# Side-chain preferences at an antibody interface with glutaredoxin

The target is a glutaredoxin from Gammaproteobacteria, with the sequence: MSHVVLFGTRFCPFCTAARRLLTAKGIDYQDISIDNNAELRGKLIAKSGRNTVPQIWFGTQHIGGFDELRDLERQGTFDAVLQAGVESGETVSI

The starting binder is an antibody Fv, with the sequences: VH: QVQLVQSGAEVKKPGASVKVSCKASGYSFILAYIHWVRQAPGQGLEWMGRISPKGGSTKYAPRLQDRVTMTRDTSTSTVYMELSSLRSEDTAVYYCARERLLEDYPLDVWGQGTTVTVSS VL: DVVMTQSPLSLPVTLGQPASISCKSSQSLLRSGGETDLNWFQQRPGQSPRRLIYKLSNRASGVPDRFSGSGSGTDFTLKISRVEAEDVGVYYCMQDVKFPFTFGQGTRLEIK

The predicted pose of the binder on its target:
Amino acid sequence: MSHVVLFGTRFCPFCTAARRLLTAKGIDYQDISIDNNAELRGKLIAKSGRNTVPQIWFGTQHIGGFDELRDLERQGTFDAVLQAGVESGETVSI
Amino acid sequence: QVQLVQSGAEVKKPGASVKVSCKASGYSFILAYIHWVRQAPGQGLEWMGRISPKGGSTKYAPRLQDRVTMTRDTSTSTVYMELSSLRSEDTAVYYCARERLLEDYPLDVWGQGTTVTVSS
Amino acid sequence: DVVMTQSPLSLPVTLGQPASISCKSSQSLLRSGGETDLNWFQQRPGQSPRRLIYKLSNRASGVPDRFSGSGSGTDFTLKISRVEAEDVGVYYCMQDVKFPFTFGQGTRLEIK
Repeated sequence: MSHVVLFGTRFCPFCTAARRLLTAKGIDYQDISIDNNAELRGKLIAKSGRNTVPQIWFGTQHIGGFDELRDLERQGTFDAVLQAGVESGETVSI
Repeated sequence: QVQLVQSGAEVKKPGASVKVSCKASGYSFILAYIHWVRQAPGQGLEWMGRISPKGGSTKYAPRLQDRVTMTRDTSTSTVYMELSSLRSEDTAVYYCARERLLEDYPLDVWGQGTTVTVSS
Repeated sequence: DVVMTQSPLSLPVTLGQPASISCKSSQSLLRSGGETDLNWFQQRPGQSPRRLIYKLSNRASGVPDRFSGSGSGTDFTLKISRVEAEDVGVYYCMQDVKFPFTFGQGTRLEIK
């Protein structure tokens, strides 16, 4: 079961970039659309503290958007942060 | 058609600050990072940092992080780099350069450079 | 920081002859997903740097096919099969696998 979750939209360039990065690293993730779903969008804003997409969690650890995801790779901390986030076996619930 | 156009040359005294602008055109500003690279006279290239246009997040080279600030104005498609507490060693040509988010390949387009001279 | 070391630092070449520039990194430039984040830039006299090669061996748009990049692990090479007068300038390798991005010292190519 994937504990990595991406909330996004269909025609968002940052969402596309984040999806490509996760796929290139071989990460299985849940891709949750907020297209045409005002209730879910509202819950995402409340949970993330952000009004932008994508929003990504490793388990219950909020990573942020594409910028933050990309930075983990270039900082050399991606795998460690991923392992720490998913270690509990919990997945973000909004 | 893609261009990065930088502000003009600056002469500063030690201890002052300088703010260099980089105006982007010919592409969607929020779809690319802007990096700053400097080159002291007769020397090689030094990466200073980058700014994300969407959220304004920054990453700075550790050697400069206490003195450099990068900001952007999405309404004018412009990025700014400010370097404070200037020293003579900061005399250099300062370049902005683009990294497109979707292609993941850095520094494909460069600005013309801005000469900053720090002299007493 | 990843240290990038170029050799030679000065490269006089006869027109029409091949040229070869070495770049070595202090650690692997192989990224997750299999790509190698090694780039080459050319800076002609009085100009901004220009991207030549990205991701080890891919020529940027408008770069002649006499330029090629190769290597693996920590050892990389830029080759010019036949040097032309317009090739005069300084050549830099750069890694973008980890922050801070770092450049080699540069190789000055001159026609002798």

Residues are numbered sequentially along each chain, not by an antibody numbering scheme. Every structure and binding effect described here is a computational prediction rather than a measurement.

The site on the target is largely helical. P13, F14, A17 and F66 offer a nonpolar patch, which is covered by heavy-chain L31, L101 and L102. Target D67 accepts hydrogen bonds from heavy-chain Y33, S52 and S57, while target D71 pairs with heavy-chain R50. Both chains converge on target R74, which meets heavy-chain E99 and light-chain D96, F99 and F101.

Each variant is made from, and compared with, the working design, meaning the best design up to that point.

## The light-chain loops at target A24 and R74

Light-chain G33A adds a methyl group to a CDR-L1 glycine that only grazes target A24. The predicted grip on the target neither tightens nor loosens, and the glycine stays. The alanine rests against A24, but light-chain S32 loses its hydrogen bond to target K25 and heavy-chain L102 its contact with target P13. The small gain may be offset by these losses.

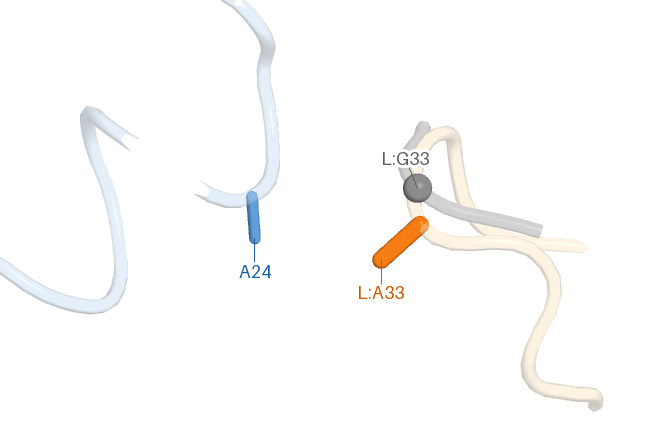
Light-chain G33A beside target A24, with the old residue in gray, the new side chain in orange and the target in blue. In every panel, a dashed line is a polar contact in that particular model; the text goes by what most predictions agree on, which may be fewer bonds.

Light-chain F101Q replaces a CDR-L3 ring that lies against target R74 with a polar amide. With this mutation applied, predicted binding is greatly reduced, and the variant is set aside. The complex can no longer be modelled with confidence, so the glutamine's contacts are unknown. The ring probably gives the arginine a broad supporting surface and may also help seat the two variable domains together.

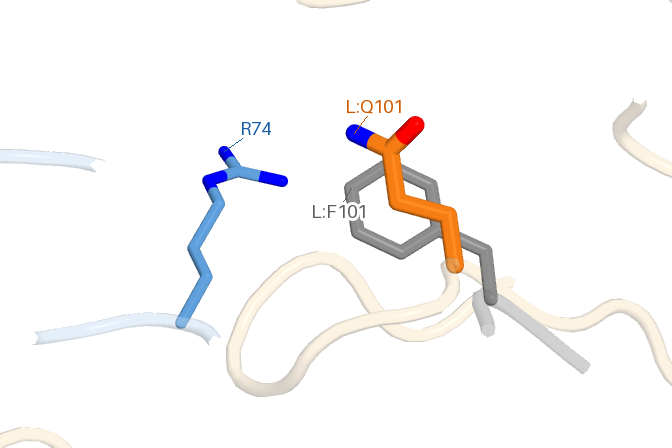
Light-chain F101Q with target R74.

Light-chain D96S alters a CDR-L3 residue that holds target R74 through a salt bridge and a backbone hydrogen bond. The computed outcome for engagement of the target is essentially no change, and the aspartate is kept. Serine hardly reaches R74, and packing also lapses between heavy-chain L102 and target P13 and between light-chain R31 and target E73. The salt bridge may be dispensable because heavy-chain E99 also pairs with R74.

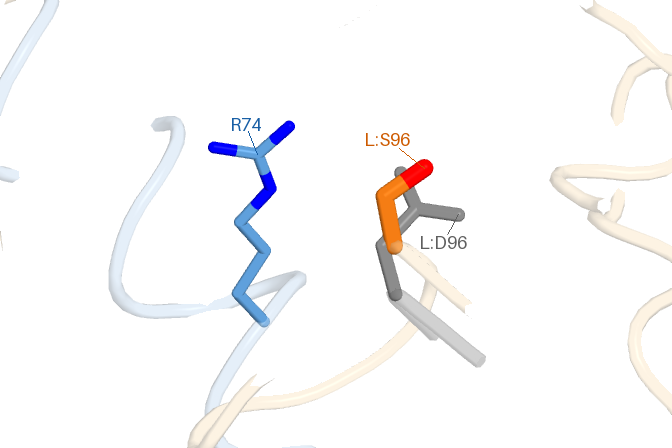
Light-chain D96S with target R74.

## The heavy-chain loops around target F14 and D67

Heavy-chain I30T puts a smaller, polar residue in CDR-H1, where isoleucine just brushes target F14. The model leaves the interface about as strong as before, and the mutation is not adopted. Threonine is equally marginal to F14, which suggests that the position contributes little.

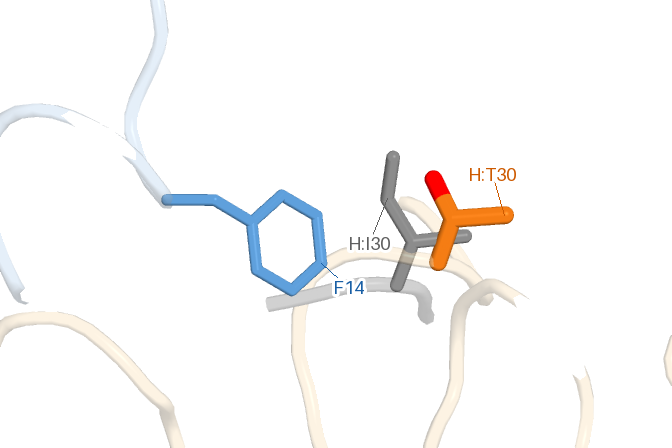
Heavy-chain I30T near target F14.

Heavy-chain K54F exchanges a CDR-H2 lysine, packed against target F14 and T52, for an aromatic residue. It is expected to leave the stability of the complex unchanged, so the lysine remains. Phenylalanine touches the same residues, implying that the lysine's hydrocarbon stem already supplies the useful packing.

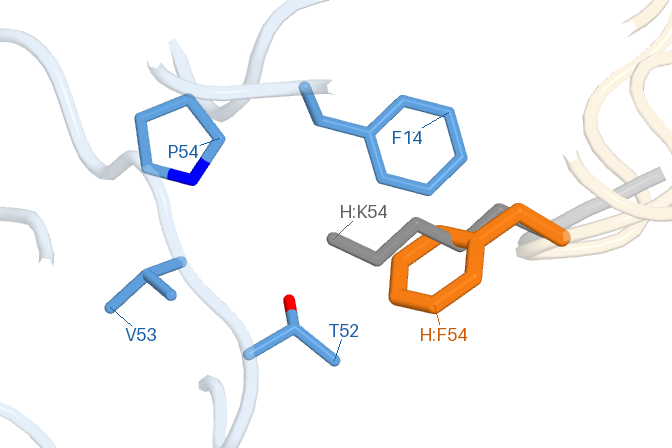
Heavy-chain K54F among target F14, T52, V53 and P54.

Heavy-chain S52P removes a CDR-H2 hydroxyl that hydrogen-bonds to target D67. Set against the working design, its predicted affinity comes out far behind, and the serine is retained. No reliable bound arrangement emerges. Proline cannot donate the hydrogen bond and also restricts the backbone, and either effect could disturb the loop's fit around D67.

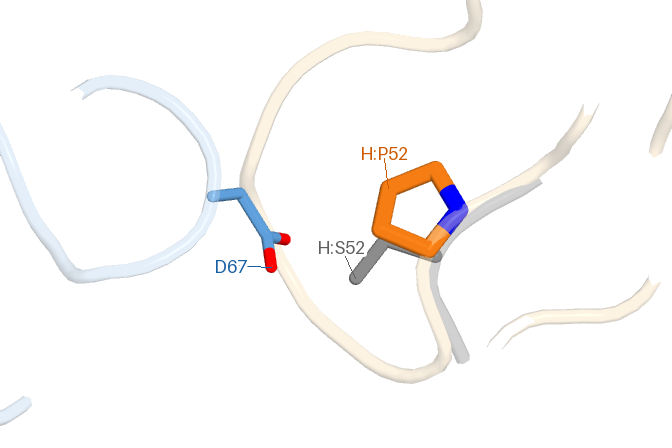
Heavy-chain S52P laid onto the working design's pose, with target D67.

Heavy-chain K54I places a branched aliphatic side chain where lysine meets target F14 and T52. The modelled grip is about the same, and the working design stands. Isoleucine keeps the F14 contact but not the one with T52. Elsewhere, light-chain R31 loses both its packing on target E73 and its unfavorable proximity to target R70. The T52 contact appears to matter little.

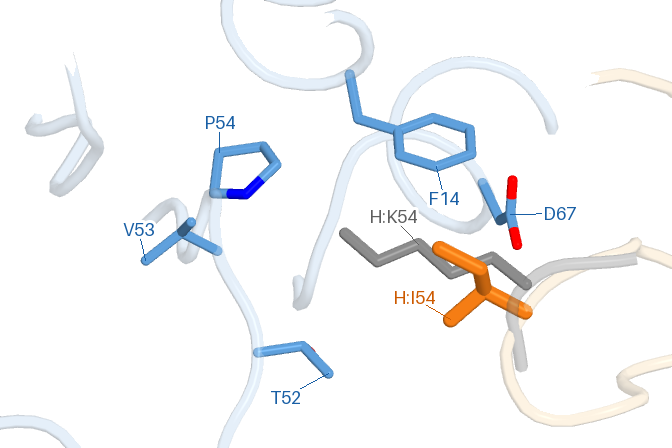
Heavy-chain K54I with target F14, T52, V53, P54 and D67.

## CDR-L3 at the end of the R74 helix

Light-chain K98R keeps the positive charge of a residue that only skims target R74. With K98R applied, binding is predicted to be enhanced, and this variant becomes the working design. The arginine packs against target R74 and G76. Light-chain G33 also gains a backbone-to-backbone hydrogen bond with target A24, although light-chain R31 no longer packs against target E73. The longer side chain, with its flat guanidinium group, probably fits the end of the helix better.

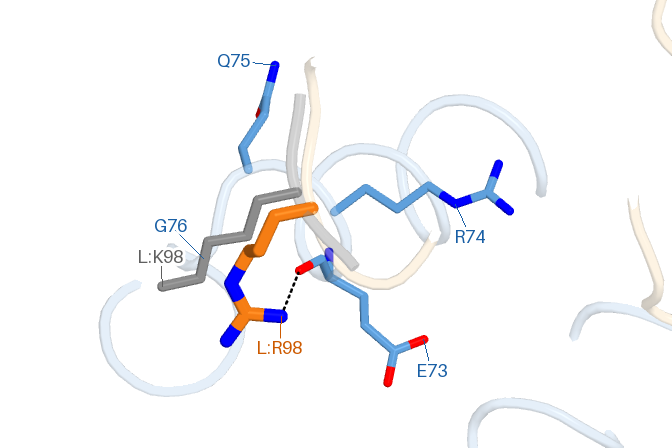
Light-chain K98R with target E73, R74, Q75 and G76.

Light-chain D96S, now combined with K98R, again replaces the residue that makes a salt bridge and backbone hydrogen bond to target R74. The predicted result is no appreciable change in engagement, and D96 stays. Serine once more makes only glancing contact. Agreement between the two backgrounds supports the inference that this charge pair brings little net benefit.

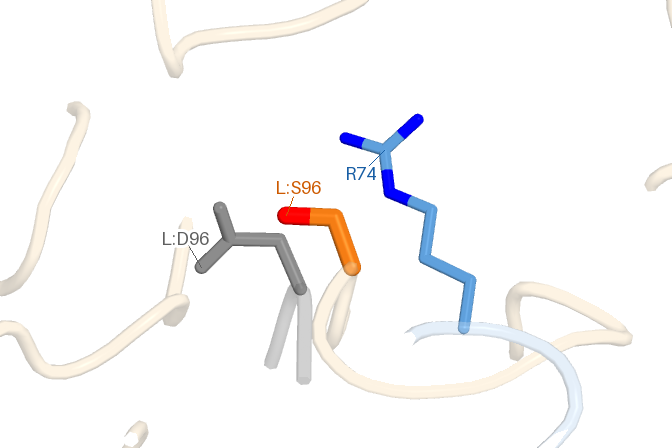
Light-chain D96S in the K98R background, with target R74.

Light-chain F101R substitutes a cationic side chain for the ring against target R74. The model indicates a severely weakened interface, and the mutation is rejected. The binder cannot be confidently placed on the target. Repulsion from target R70 and R74 may contribute, but neutral glutamine also fares badly, so loss of the ring is the simpler shared explanation.

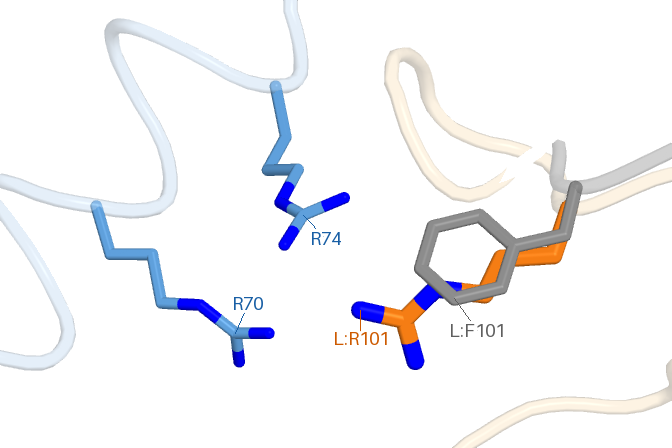
Light-chain F101R with target R70 and R74.

## CDR-H2 and the edge of CDR-H1

Heavy-chain S52Y replaces the serine bonded to target D67 with a much larger hydroxyl-bearing residue. It is expected to weaken the complex greatly and is not carried forward. The modelling yields no trustworthy pose from which to read contacts. Taken with the proline variant, this suggests that the position needs a small residue with its hydrogen-bond donor close to the backbone.

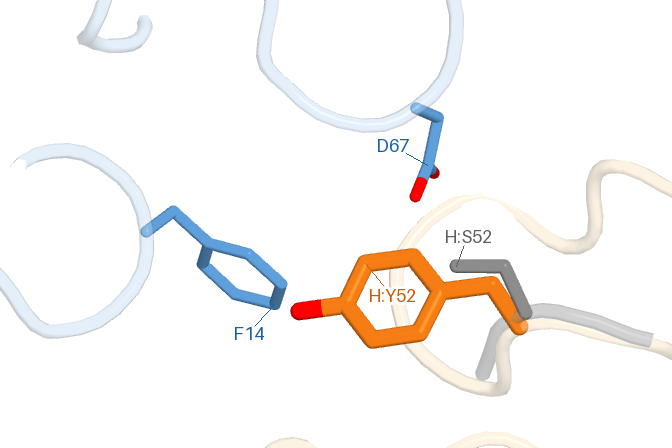
Heavy-chain S52Y superimposed on the working design's pose, with target F14 and D67.

Heavy-chain K54Y changes a lysine that, in the current working design, lies against target F14 and hydrogen-bonds to the backbone of target V53. Its computed affinity comes out even, and the lysine is kept. Tyrosine preserves the F14 packing without the hydrogen bond, while heavy-chain L102 loses contact with target P13. As with phenylalanine, a ring seems to offer no advantage here.

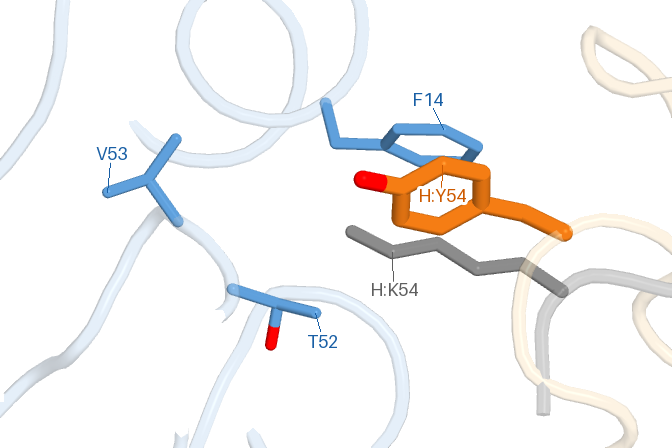
Heavy-chain K54Y with target F14, T52 and V53.

Heavy-chain K54M offers an uncharged chain of similar shape in place of the same lysine, with its contacts to target F14 and V53. The predicted grip is neither tighter nor looser, so the mutation is left out. Methionine retains only the F14 contact, and heavy-chain Y33 gains packing against target R70. Every residue tried at this position reaches F14, and neither the charge nor the V53 bond appears necessary.

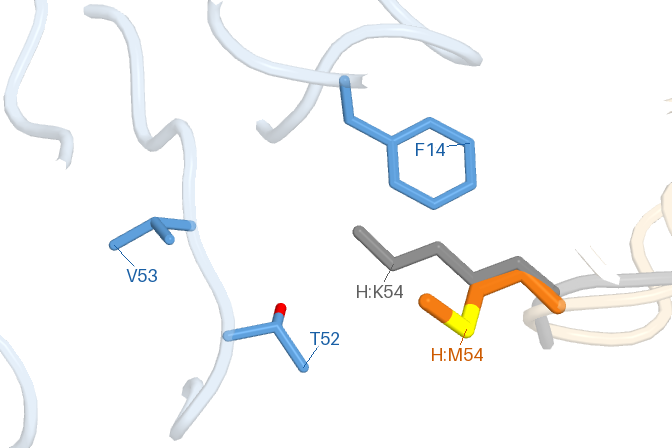
Heavy-chain K54M with target F14, T52 and V53.

Heavy-chain I30T is repeated in the current background, where isoleucine still sits at the fringe of target F14. With threonine in place, modelled binding is maintained, and the working design is unaltered. The contact remains minimal, consistent with a position outside the functional interface.

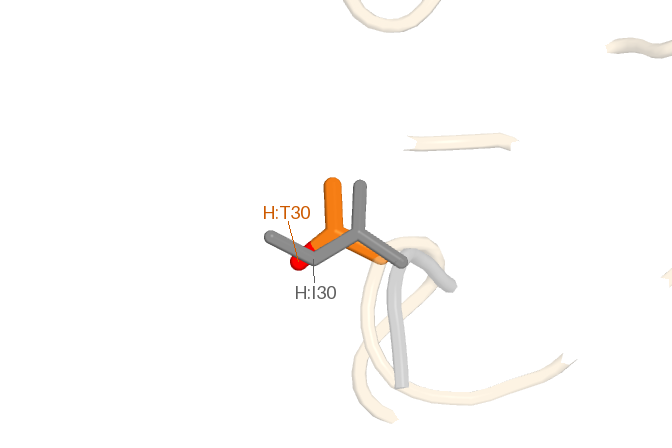
Heavy-chain I30T, with no target residue near enough to be drawn.

## The CDR3 loops of both chains

Light-chain F99Y adds a hydroxyl to a residue that packs against target R74 and shares a backbone-to-backbone hydrogen bond with it. The predicted outcome for engagement is a large improvement, and the mutation joins K98R in the working design. Tyrosine preserves both interactions and forms a further hydrogen bond to R74. Adding a polar contact without giving up the ring's packing is a plausible source of the gain.

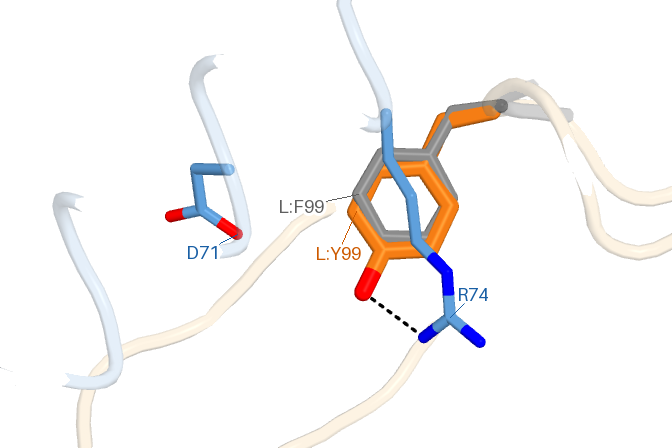
Light-chain F99Y with target D71 and R74.

Heavy-chain L101I moves the branch point of a CDR-H3 side chain that rests on target F14 and F66. According to the model, it strengthens the interface, and it is carried forward. Isoleucine keeps both contacts and also reaches target P13. Since the two residues are isomers, the benefit probably comes from a closer match in shape to the nonpolar patch.

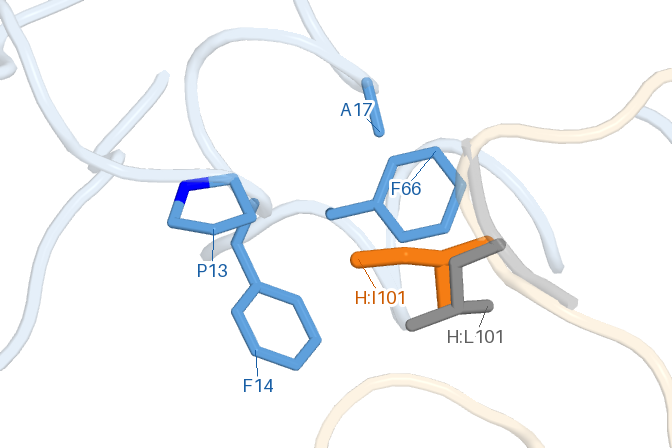
Heavy-chain L101I with target P13, F14, A17 and F66.

Light-chain V97K introduces a charge where valine has only slight contact with target E73 and R74. It is expected to leave the complex about as stable as before, and the valine is retained. Lysine likewise scarcely touches either residue and forms no salt bridge with E73, presumably because it is poorly placed to do so.

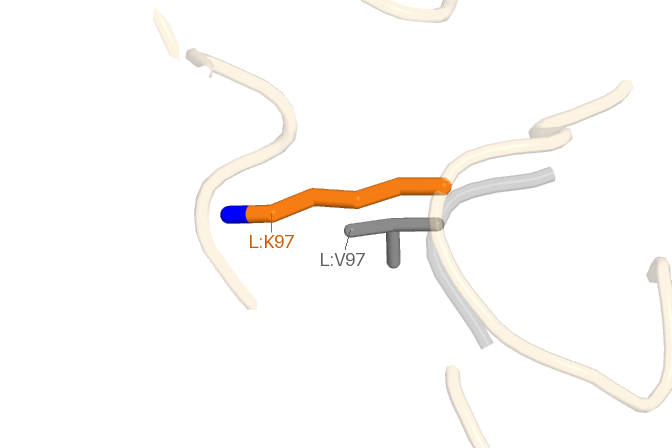
Light-chain V97K, with no target residue close enough to be shown.

## The interface as a whole

The best design overall carries light-chain K98R, light-chain F99Y and heavy-chain L101I: VH: QVQLVQSGAEVKKPGASVKVSCKASGYSFILAYIHWVRQAPGQGLEWMGRISPKGGSTKYAPRLQDRVTMTRDTSTSTVYMELSSLRSEDTAVYYCARERILEDYPLDVWGQGTTVTVSS VL: DVVMTQSPLSLPVTLGQPASISCKSSQSLLRSGGETDLNWFQQRPGQSPRRLIYKLSNRASGVPDRFSGSGSGTDFTLKISRVEAEDVGVYYCMQDVRYPFTFGQGTRLEIK

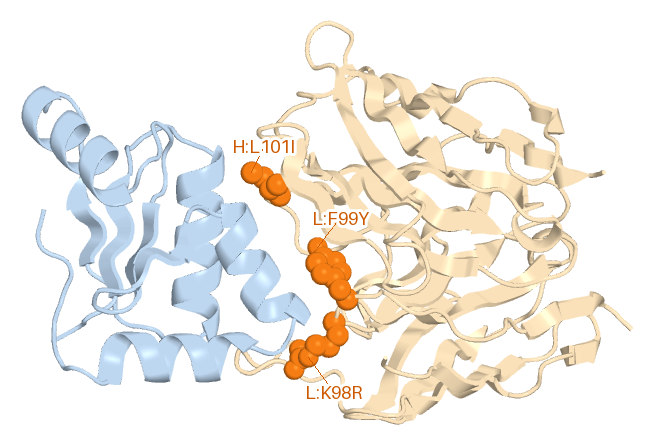
The final complex, with the target in pale blue, the binder in pale orange and the side chains that differ from the start as orange spheres.

This design is predicted to bind far better than the starting Fv, and its interface is modelled with confidence. Light-chain R98 now hydrogen-bonds to the backbone of target E73 while lying against target G76. The additional hydrogen bond from light-chain Y99 is absent from this final model, so it remains a tentative explanation for that mutation's large effect.

The predictions favor a binder that surrounds target R74 with aromatic side chains, with phenylalanine at light-chain 101 and tyrosine at light-chain 99. Arginine is preferred to lysine at light-chain 98, where it reaches the end of the helix. Heavy-chain E99 supplies a countercharge to R74, though its contribution is untested. Target D67 is best met by a small hydrogen-bond donor, serine, at heavy-chain 52, alongside heavy-chain Y33 and S57. The patch formed by target P13, F14 and F66 suits a closely fitting aliphatic residue at heavy-chain 101, with isoleucine ahead of leucine.

Heavy-chain 54 accepts varied side chains that can lie against target F14, and the substitutions tried at heavy-chain 30 and light-chain 33, 96 and 97 make little predicted difference. The changes the predictions most disfavor are a polar or charged replacement for the ring at light-chain 101, and proline or a bulky residue at heavy-chain 52.